# Editing a minibinder against a MarR family regulator

The starting design was a 92-residue minibinder that laid its β-sheet against a MarR family DNA-binding transcriptional regulator from Thiothrix. Changes in binding were judged from computed structures, and neither the structures nor the outcomes were measured experimentally.

Target sequence: MNKLELENFLPYHLSITSEMVSRALSKVYADFGVTIPEWRVMVHLNHHGSLTPSQLGVATSMDKARVSRALILMDKKALISRQVDQWDKRVAHICLTDTGKDLFTQIEPEVMAWNACLARDMPDQQHDDLLQALKTVETWCKAQGDSTSEADYDD

Starting design: DEEEEEEYFIIISGEVENEEDKEKALNKIAEVLKEYGLDELVEILEENSEDAAEMYMLLDIHPGEIFVVILLIDENGNELALEVQGPVEEDQ

A model of the two together, with the target as the first chain:
């Protein structure tokens, strides 16, 4: 009889492992005064250059409230450039300030060192195999969502 | 056509060092809230701002939709978040 066994259920392991990794990594950048939501925003702003709040929500997989609070707190810390001119704007973007970019540059080597330690401690080819397997799962999930989104979007 | 959405946002911040600064921050936030038909939040904001040392608001505005976060922080660093999502204008 096939019953749900958490030890063999991929969604469970992905959820738990993601939480454990996020918490462990956060200790690296917490010394720089950055929270998990703020780090996620920093990463995506550094990668994309600038994004709207909605685009950040999609990129980080965070809801509107969590994105908004992160943006408020990052603005308080002078880490992001905000747009104060509301006249005639059709698109509003957020980007890192020079302070935010400098902070990312300080944090990045520490995060990469943490990641290298994790990779070093994985046996043989397991690190690369894991990344490949995760990418396969991501592609499979997008194909399911695309079928649903196409139906909704075609209208 | 990357212009398929017309999202914009406003971030307002006000440090509160005295009662005059508090009134200025509240008035600025209230003016923007009223502009978007969110007068009900003004009363809630005023009721919850007595001990605030910092006040922030982010409005995320889409056609027909608005999301608002107001963040109040007291002198001890305790945070209070007021969050609303609703239709933008109901000028019936």
């Amino acid at each position: 009889m096939n019953k749900l066994e958490l030890e063999n259920f991929l969604p469970y392991h992905l959820s738990i492992t993601s939480e454990m990794v996020s918490r462990a990594l956060s200790k690296v950048y917490a010394d720089f005064g950055v929270t998990i939501p703020e780090w996620r925003v920093m990463v995506h702003l550094n990668h994309h250059g600038s994004l709207t709040p909605s685009q950040l929500g999609v990129a980080t997989s965070m809801d509107k409230a969590r994105v908004s609070r992160a943006l408020i707190l990052m603005d308080k810390k002078a880490l992001i450039s905000r747009q104060v001119d509301q006249w005639d704007k059709r698109v509003a973007h957020i980007c890192l300030t020079d302070t935010g970019k400098d902070l990312f540059t300080q944090i990045e080597p520490e995060v990469m060192a943490w990641n290298a330690c994790l990779a070093r401690d994985m046996p043989d080819q397991q690190h690369d195999d894991l990344l490949q397997a995760l990418k396969t799962v991501e592609t499979w999930c997008k194909a399911q969502g695309d079928s649903t989104s196409e139906a909704d979007y075609d209208d | 056509d990357e212009e398929e959405e017309e999202e914009y946002f406003i971030i307002i911040s006000g440090e509160v060092e005295n009662e005059e600064d508090k009134e200025k921050a509240l008035n600025k936030i209230a003016e923007v809230l009223k502009e978007y038909g969110l007068d009900e939040l003004v009363e809630i904001l005023e009721e919850n701002s007595e001990d605030a040392a910092e006040m922030y608001m982010l409005l995320d505005i889409h056609p027909g939709e608005i999301f608002v976060v107001i963040l109040l922080i007291d002198e001890n660093g305790n945070e209070l978040a007021l969050e609303v999502q609703g239709p933008v204008e109901e000028d019936q």

On the binder's first strand, Phe9 packed against target Pro53, Ala92 and Ile94, and Ile11 against target Asp75 and Arg82. Binder Tyr56, Leu58, Phe67, Val69 and Leu71 covered the target helix running from Lys64 to Lys76. Binder Glu7 hydrogen-bonded to target Thr52, Ser54 and Ala92, while binder Glu6, Glu54, Glu65 and Glu79 formed salt bridges with target Arg90, Lys76, Lys64 and Arg69, respectively.

Each variant was built from, and compared with, the working design, meaning the best one so far.

## 1. I11N

The I11N variant was expected to be a much weaker binder and was dropped. Binder Ile11 had packed against target Asp75 and Arg82, but with asparagine the complex could not be modelled reliably. Even charged residues have nonpolar stems, which probably suited isoleucine better than a polar amide. Asparagine is also a poorer strand former.

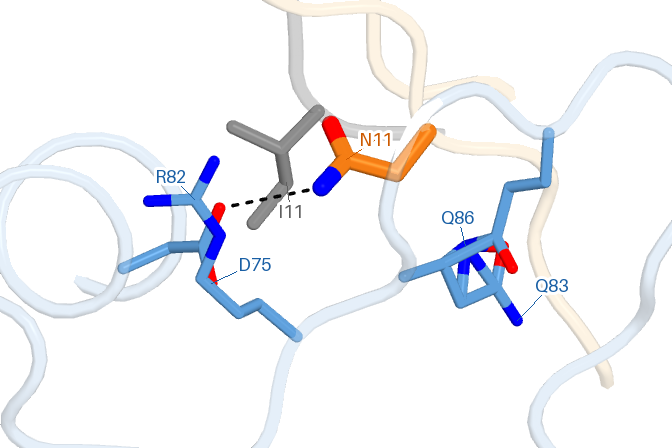
I11N is shown with the old side chain in gray, the new one in orange, and target Asp75, Arg82, Gln83 and Gln86 in blue. Throughout, dashed lines are the polar contacts of just the one model drawn; some don't hold up in repeat predictions, and the text doesn't count them.

## 2. V69L

With V69L, the prediction was for a stronger binder, and this became the working design. On the binder's third strand, Val69 had touched target Ser68 and Ile72. Leucine kept both and reached target Arg69, although binder Leu71 lost touch with target Leu73. The extra carbon plausibly filled the space against the helix better.

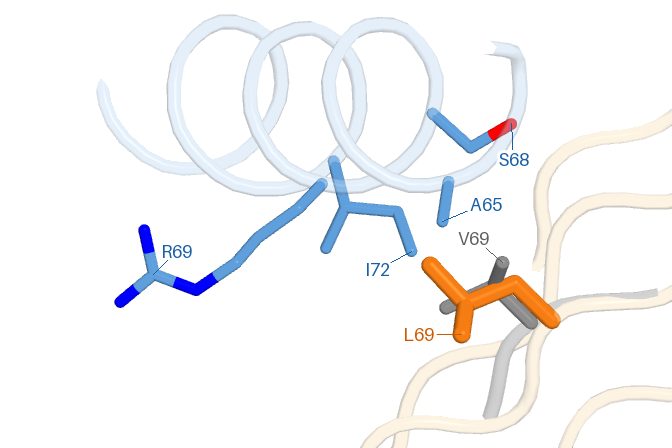
V69L is shown beside target Ala65, Ser68, Arg69 and Ile72.

## 3. Y36Q and E54Q

Together, Y36Q and E54Q gave a far weaker predicted binder with no dependable placement on the target, so neither was kept. Binder Tyr36, in the helix, had made no consistent target contact, whereas Glu54, on the second strand, had paired with target Lys76. Neutralizing that charge may have hurt, but so might removing an aromatic ring that supported the binder's fold.

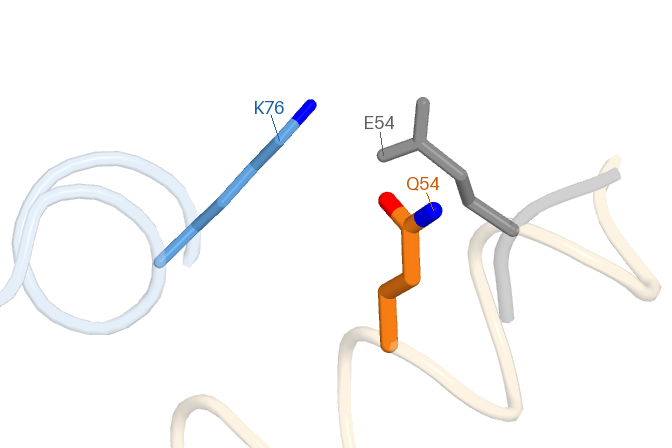
E54Q is shown near target Lys76, with the variant overlaid on the earlier design's pose.

## 4. Y8F

Y8F left the expected binding about the same and was not adopted. On the binder's first strand, Tyr8 had hydrogen-bonded to target Arg90 and packed against Arg90 and Val91. Phenylalanine, lacking the hydroxyl, only grazed Arg90. These loop contacts apparently contributed little, perhaps because water competes well for hydrogen bonds at an interface's edge.

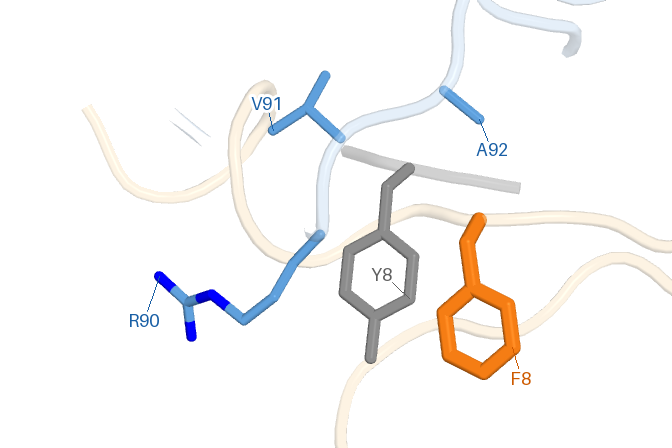
Y8F is shown with target Arg90, Val91 and Ala92.

## 5. A81E

A stronger binder was predicted for A81E, which joined the working design. Ala81, on the binder's fourth strand, had made no lasting target contact, while glutamate formed a salt bridge with target Arg69. Binder Leu69 also shifted from target Arg69 and Ile72 toward Ala65. The charge pair may have helped in this setting, though its effect could not be separated from the repacking.

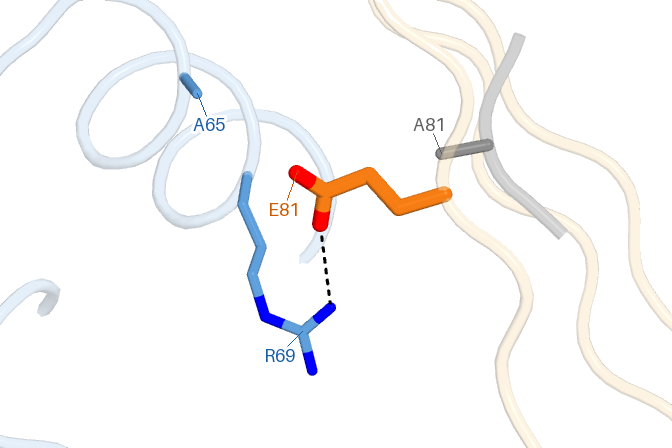
A81E is shown next to target Ala65 and Arg69.

## 6. Y56H

Y56H was also expected to be a stronger binder and was carried forward. On the binder's second strand, Tyr56 had packed against target Ile72 and Lys76, while histidine touched only Ile72. Binder Leu71 gained contact with Ile72, but binder Glu81 lost its salt bridge and Glu6 left target Val91. The smaller ring may have eased packing around Ile72, although the contacts did not clearly explain the gain.

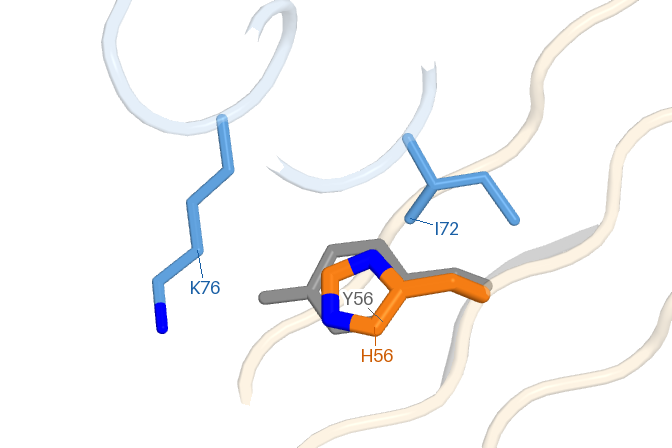
Y56H is shown with target Ile72 and Lys76.

## 7. E4D and F9H

The variant carrying E4D and F9H was expected to be a far weaker binder and was discarded. Binder Glu4, in a loop, had only brushed target Gln55, and aspartate made no consistent contact. His9 kept Phe9's contacts with target Pro53 and Ile94 and gained packing and hydrogen bonds at Val91, but lost Arg82 and Ala92. Binder Leu71 also left target Ile72. A polar ring in a largely hydrophobic site seemed the likelier cause, though neither edit was tested alone.

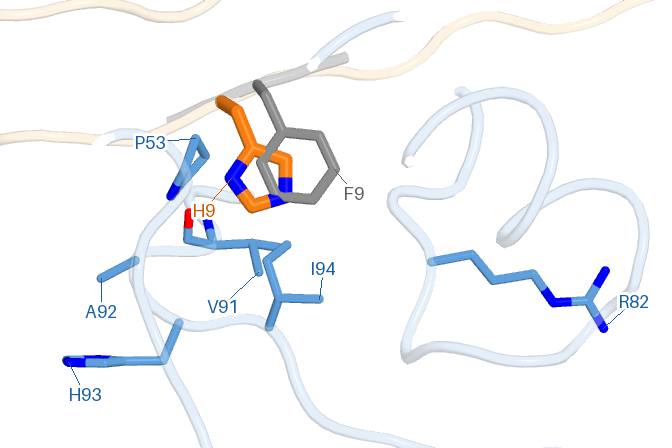
F9H is shown among target Pro53, Arg82, Val91, Ala92, His93 and Ile94.

## 8. E6R

Predicted binding was essentially unchanged by E6R, so the working design stayed as it was. Glu6, in a binder loop, had by now been making only marginal contact with target Arg90. Arginine packed against target Arg90 and Val91 but brought two positive charges together. These effects may have cancelled, or the position may simply have mattered little.

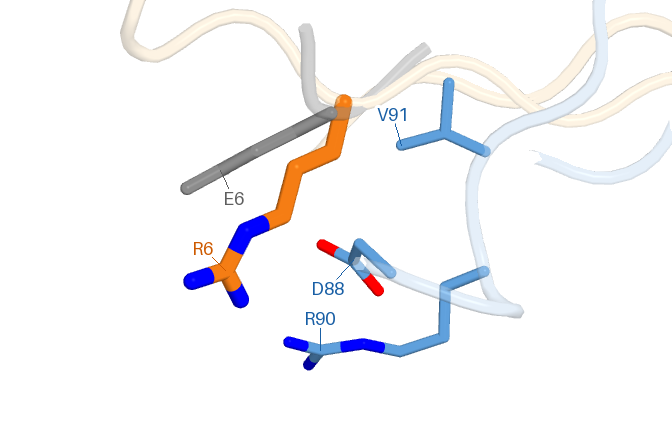
E6R is shown near target Asp88, Arg90 and Val91.

## 9. L71V

L71V produced a weaker predicted binder and was set aside. On the binder's third strand, Leu71 had rested on target Ile72 and Leu73, whereas valine scarcely reached target Arg69 and Ile72. Neighbors adjusted, and binder Glu81 regained its salt bridge, but that evidently did not compensate. The hydrophobic patch seemed to need leucine's length.

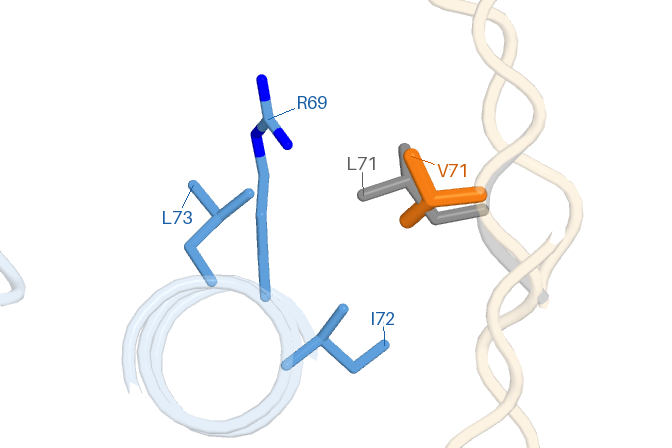
L71V is shown against target Arg69, Ile72 and Leu73.

## 10. E81A

Reverting with E81A gave a comparable predicted binder, so glutamate stayed. Binder Glu81 had been only skimming target Ala65 and Arg69, and alanine made no steady contact. Binder Leu69 moved from target Ala65 back to Ile72. With its salt bridge absent since Y56H, glutamate probably had little left to offer: an edit's value can change as its neighbors change.

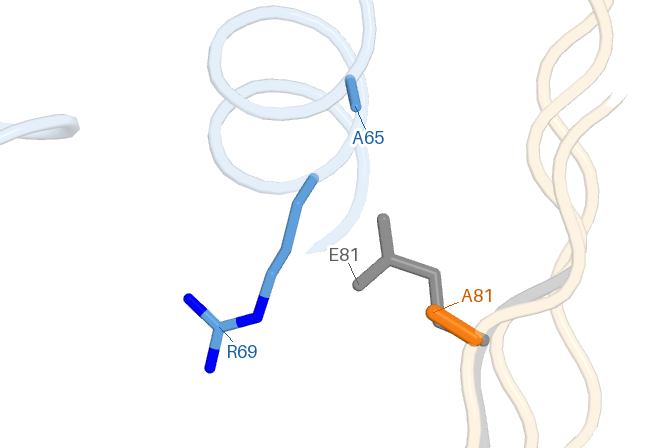
E81A is shown beside target Ala65 and Arg69.

## 11. D60V and Q85M

Combining D60V with Q85M was expected to make a weaker binder, and both were dropped. On the binder's second strand, Val60 packed against target Pro53 as aspartate had. On the fourth, Met85 packed against target Lys64, which glutamine had hardly touched, and Glu81 again paired with target Arg69. The contacts did not account for the decline, though losing a negative charge near a basic surface may have contributed.

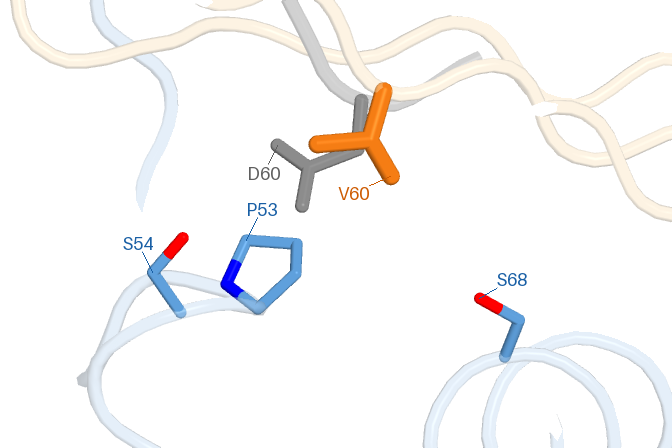
D60V is shown with target Pro53, Ser54 and Ser68.

## 12. P63K and E81L

P63K with E81L was expected to be a stronger binder, and both entered the working design. Binder position 63, in a loop, made no regular target contact before or after, and Leu81 gave up glutamate's faint ones. Elsewhere, binder Phe9 gained a backbone hydrogen bond with target Arg82 and packing against His93, and binder His62 packed against target Ser54. Binder Glu65 lost its salt bridge to target Lys64. The benefit was probably indirect, perhaps a reseating of the sheet, and could not be assigned to either edit.

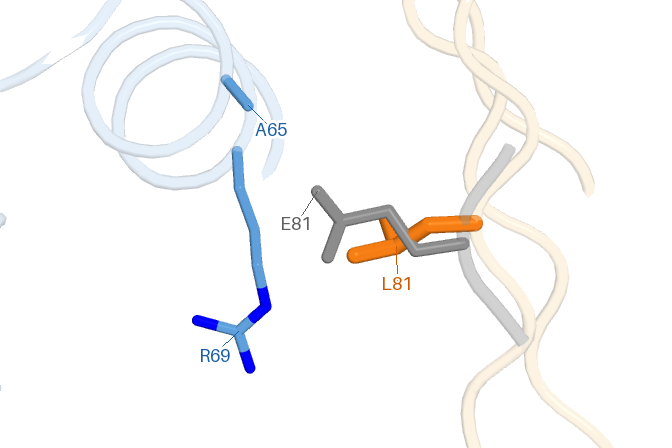
E81L is shown near target Ala65 and Arg69.

## 13. F9D and Q85H

A much weaker binder was predicted from F9D and Q85H, and the pair was rejected. Binder Phe9 had contacted target Pro53, Arg82, Ala92, His93 and Ile94, while Gln85 had only grazed target Lys64. The variant yielded no trustworthy binding arrangement. Burying a charge in place of the phenyl ring was the likelier problem, but Q85H could not be excluded.

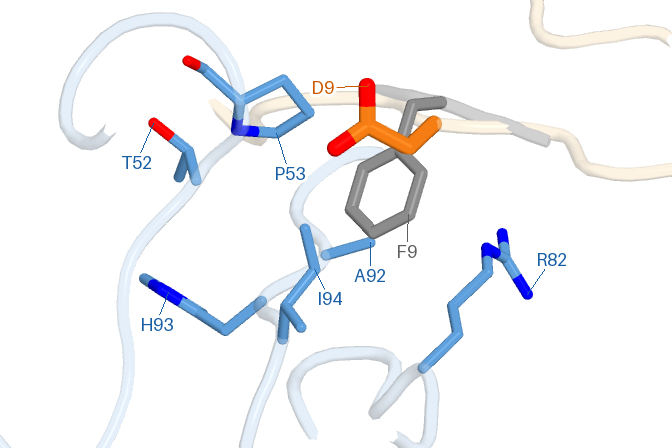
F9D is shown among target Thr52, Pro53, Arg82, Ala92, His93 and Ile94, with the variant overlaid on the earlier design's pose.

## 14. E79I

E79I was expected to be a far weaker binder and was not kept. Glu79, on the binder's fourth strand, had formed a salt bridge with target Arg69, which isoleucine scarcely touched. Despite some new packing elsewhere, binder Leu71 lost both target Ile72 and Leu73. The charge pair may therefore have also held this edge of the sheet against the helix.

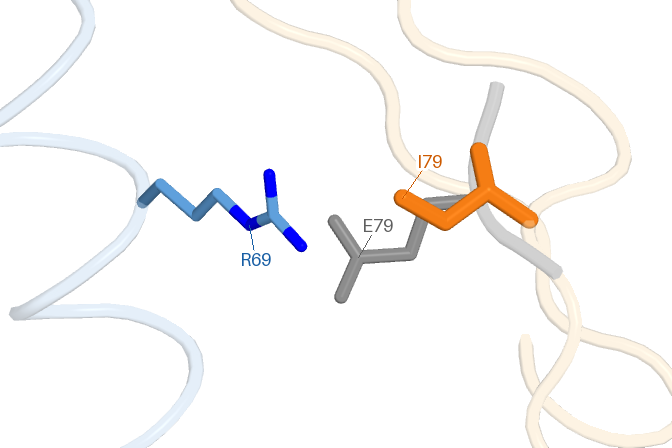
E79I is shown next to target Arg69.

## 15. E6R

Tried on the current working design, E6R was expected to be neither a stronger nor a weaker binder and was not adopted. Binder Glu6 had been pairing with target Arg90 and packing against Val91, while lying near the like charge of Asp88. Arginine paired with Asp88 instead. Because this target loop offered both charges, one salt bridge probably just replaced another.

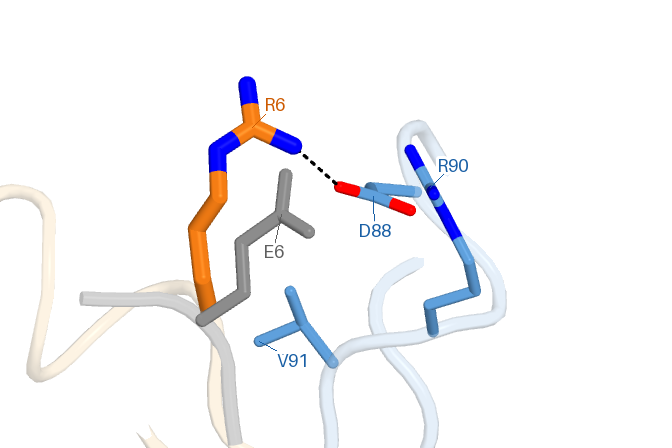
E6R is shown with target Asp88, Arg90 and Val91.

## The final design

The best design differed from the start by Y56H, P63K, V69L and A81L, the last reached by way of glutamate. It was expected to be a far stronger binder than the starting design, and its interface was modelled with confidence.

Final design: DEEEEEEYFIIISGEVENEEDKEKALNKIAEVLKEYGLDELVEILEENSEDAAEMHMLLDIHKGEIFVLILLIDENGNELLLEVQGPVEEDQ

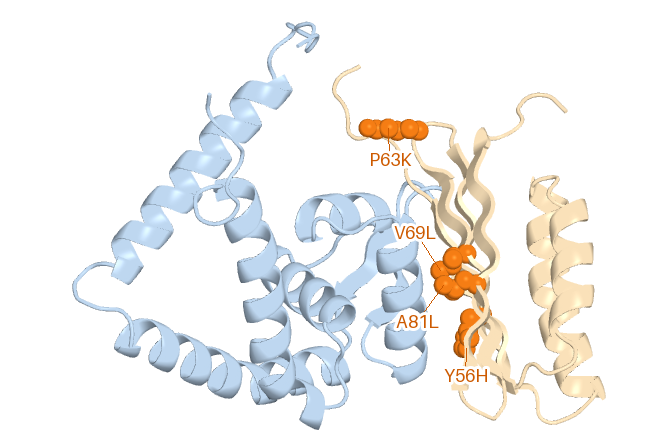
The final complex is shown with the target in pale blue, the binder in pale orange, and side chains that differ from the start as orange spheres.

## What this target wants from a binder

The predictions favored nonpolar packing in two areas. On the first strand, binder Phe9 covered target Pro53, Ala92 and Ile94, and Ile11 finally rested on target Leu71 and Asp75. Polar replacements fared badly at both positions, although those at position 9 always came with another edit. Along the target helix from Ser68 to Leu73, leucine was preferred to valine at binder positions 69 and 71, and histidine to tyrosine at 56. Binder Leu58 and Phe67, like the hydrogen-bonding Glu7 and His62, stayed in the interface but were never varied.

Around that core, the predictions favored an acidic side chain at binder position 79, facing target Arg69. Binder Glu54 and Asp60, which ended up paired with target Lys76 and Lys64, also looked worth keeping, though the evidence came from double edits. Binder positions 6 and 8 tolerated the changes tried, and the preference at 81 depended on context. The changes to avoid, by these predictions, were making the first strand's hydrophobic contacts polar, shortening the leucines over the helix, and removing the charge at position 79.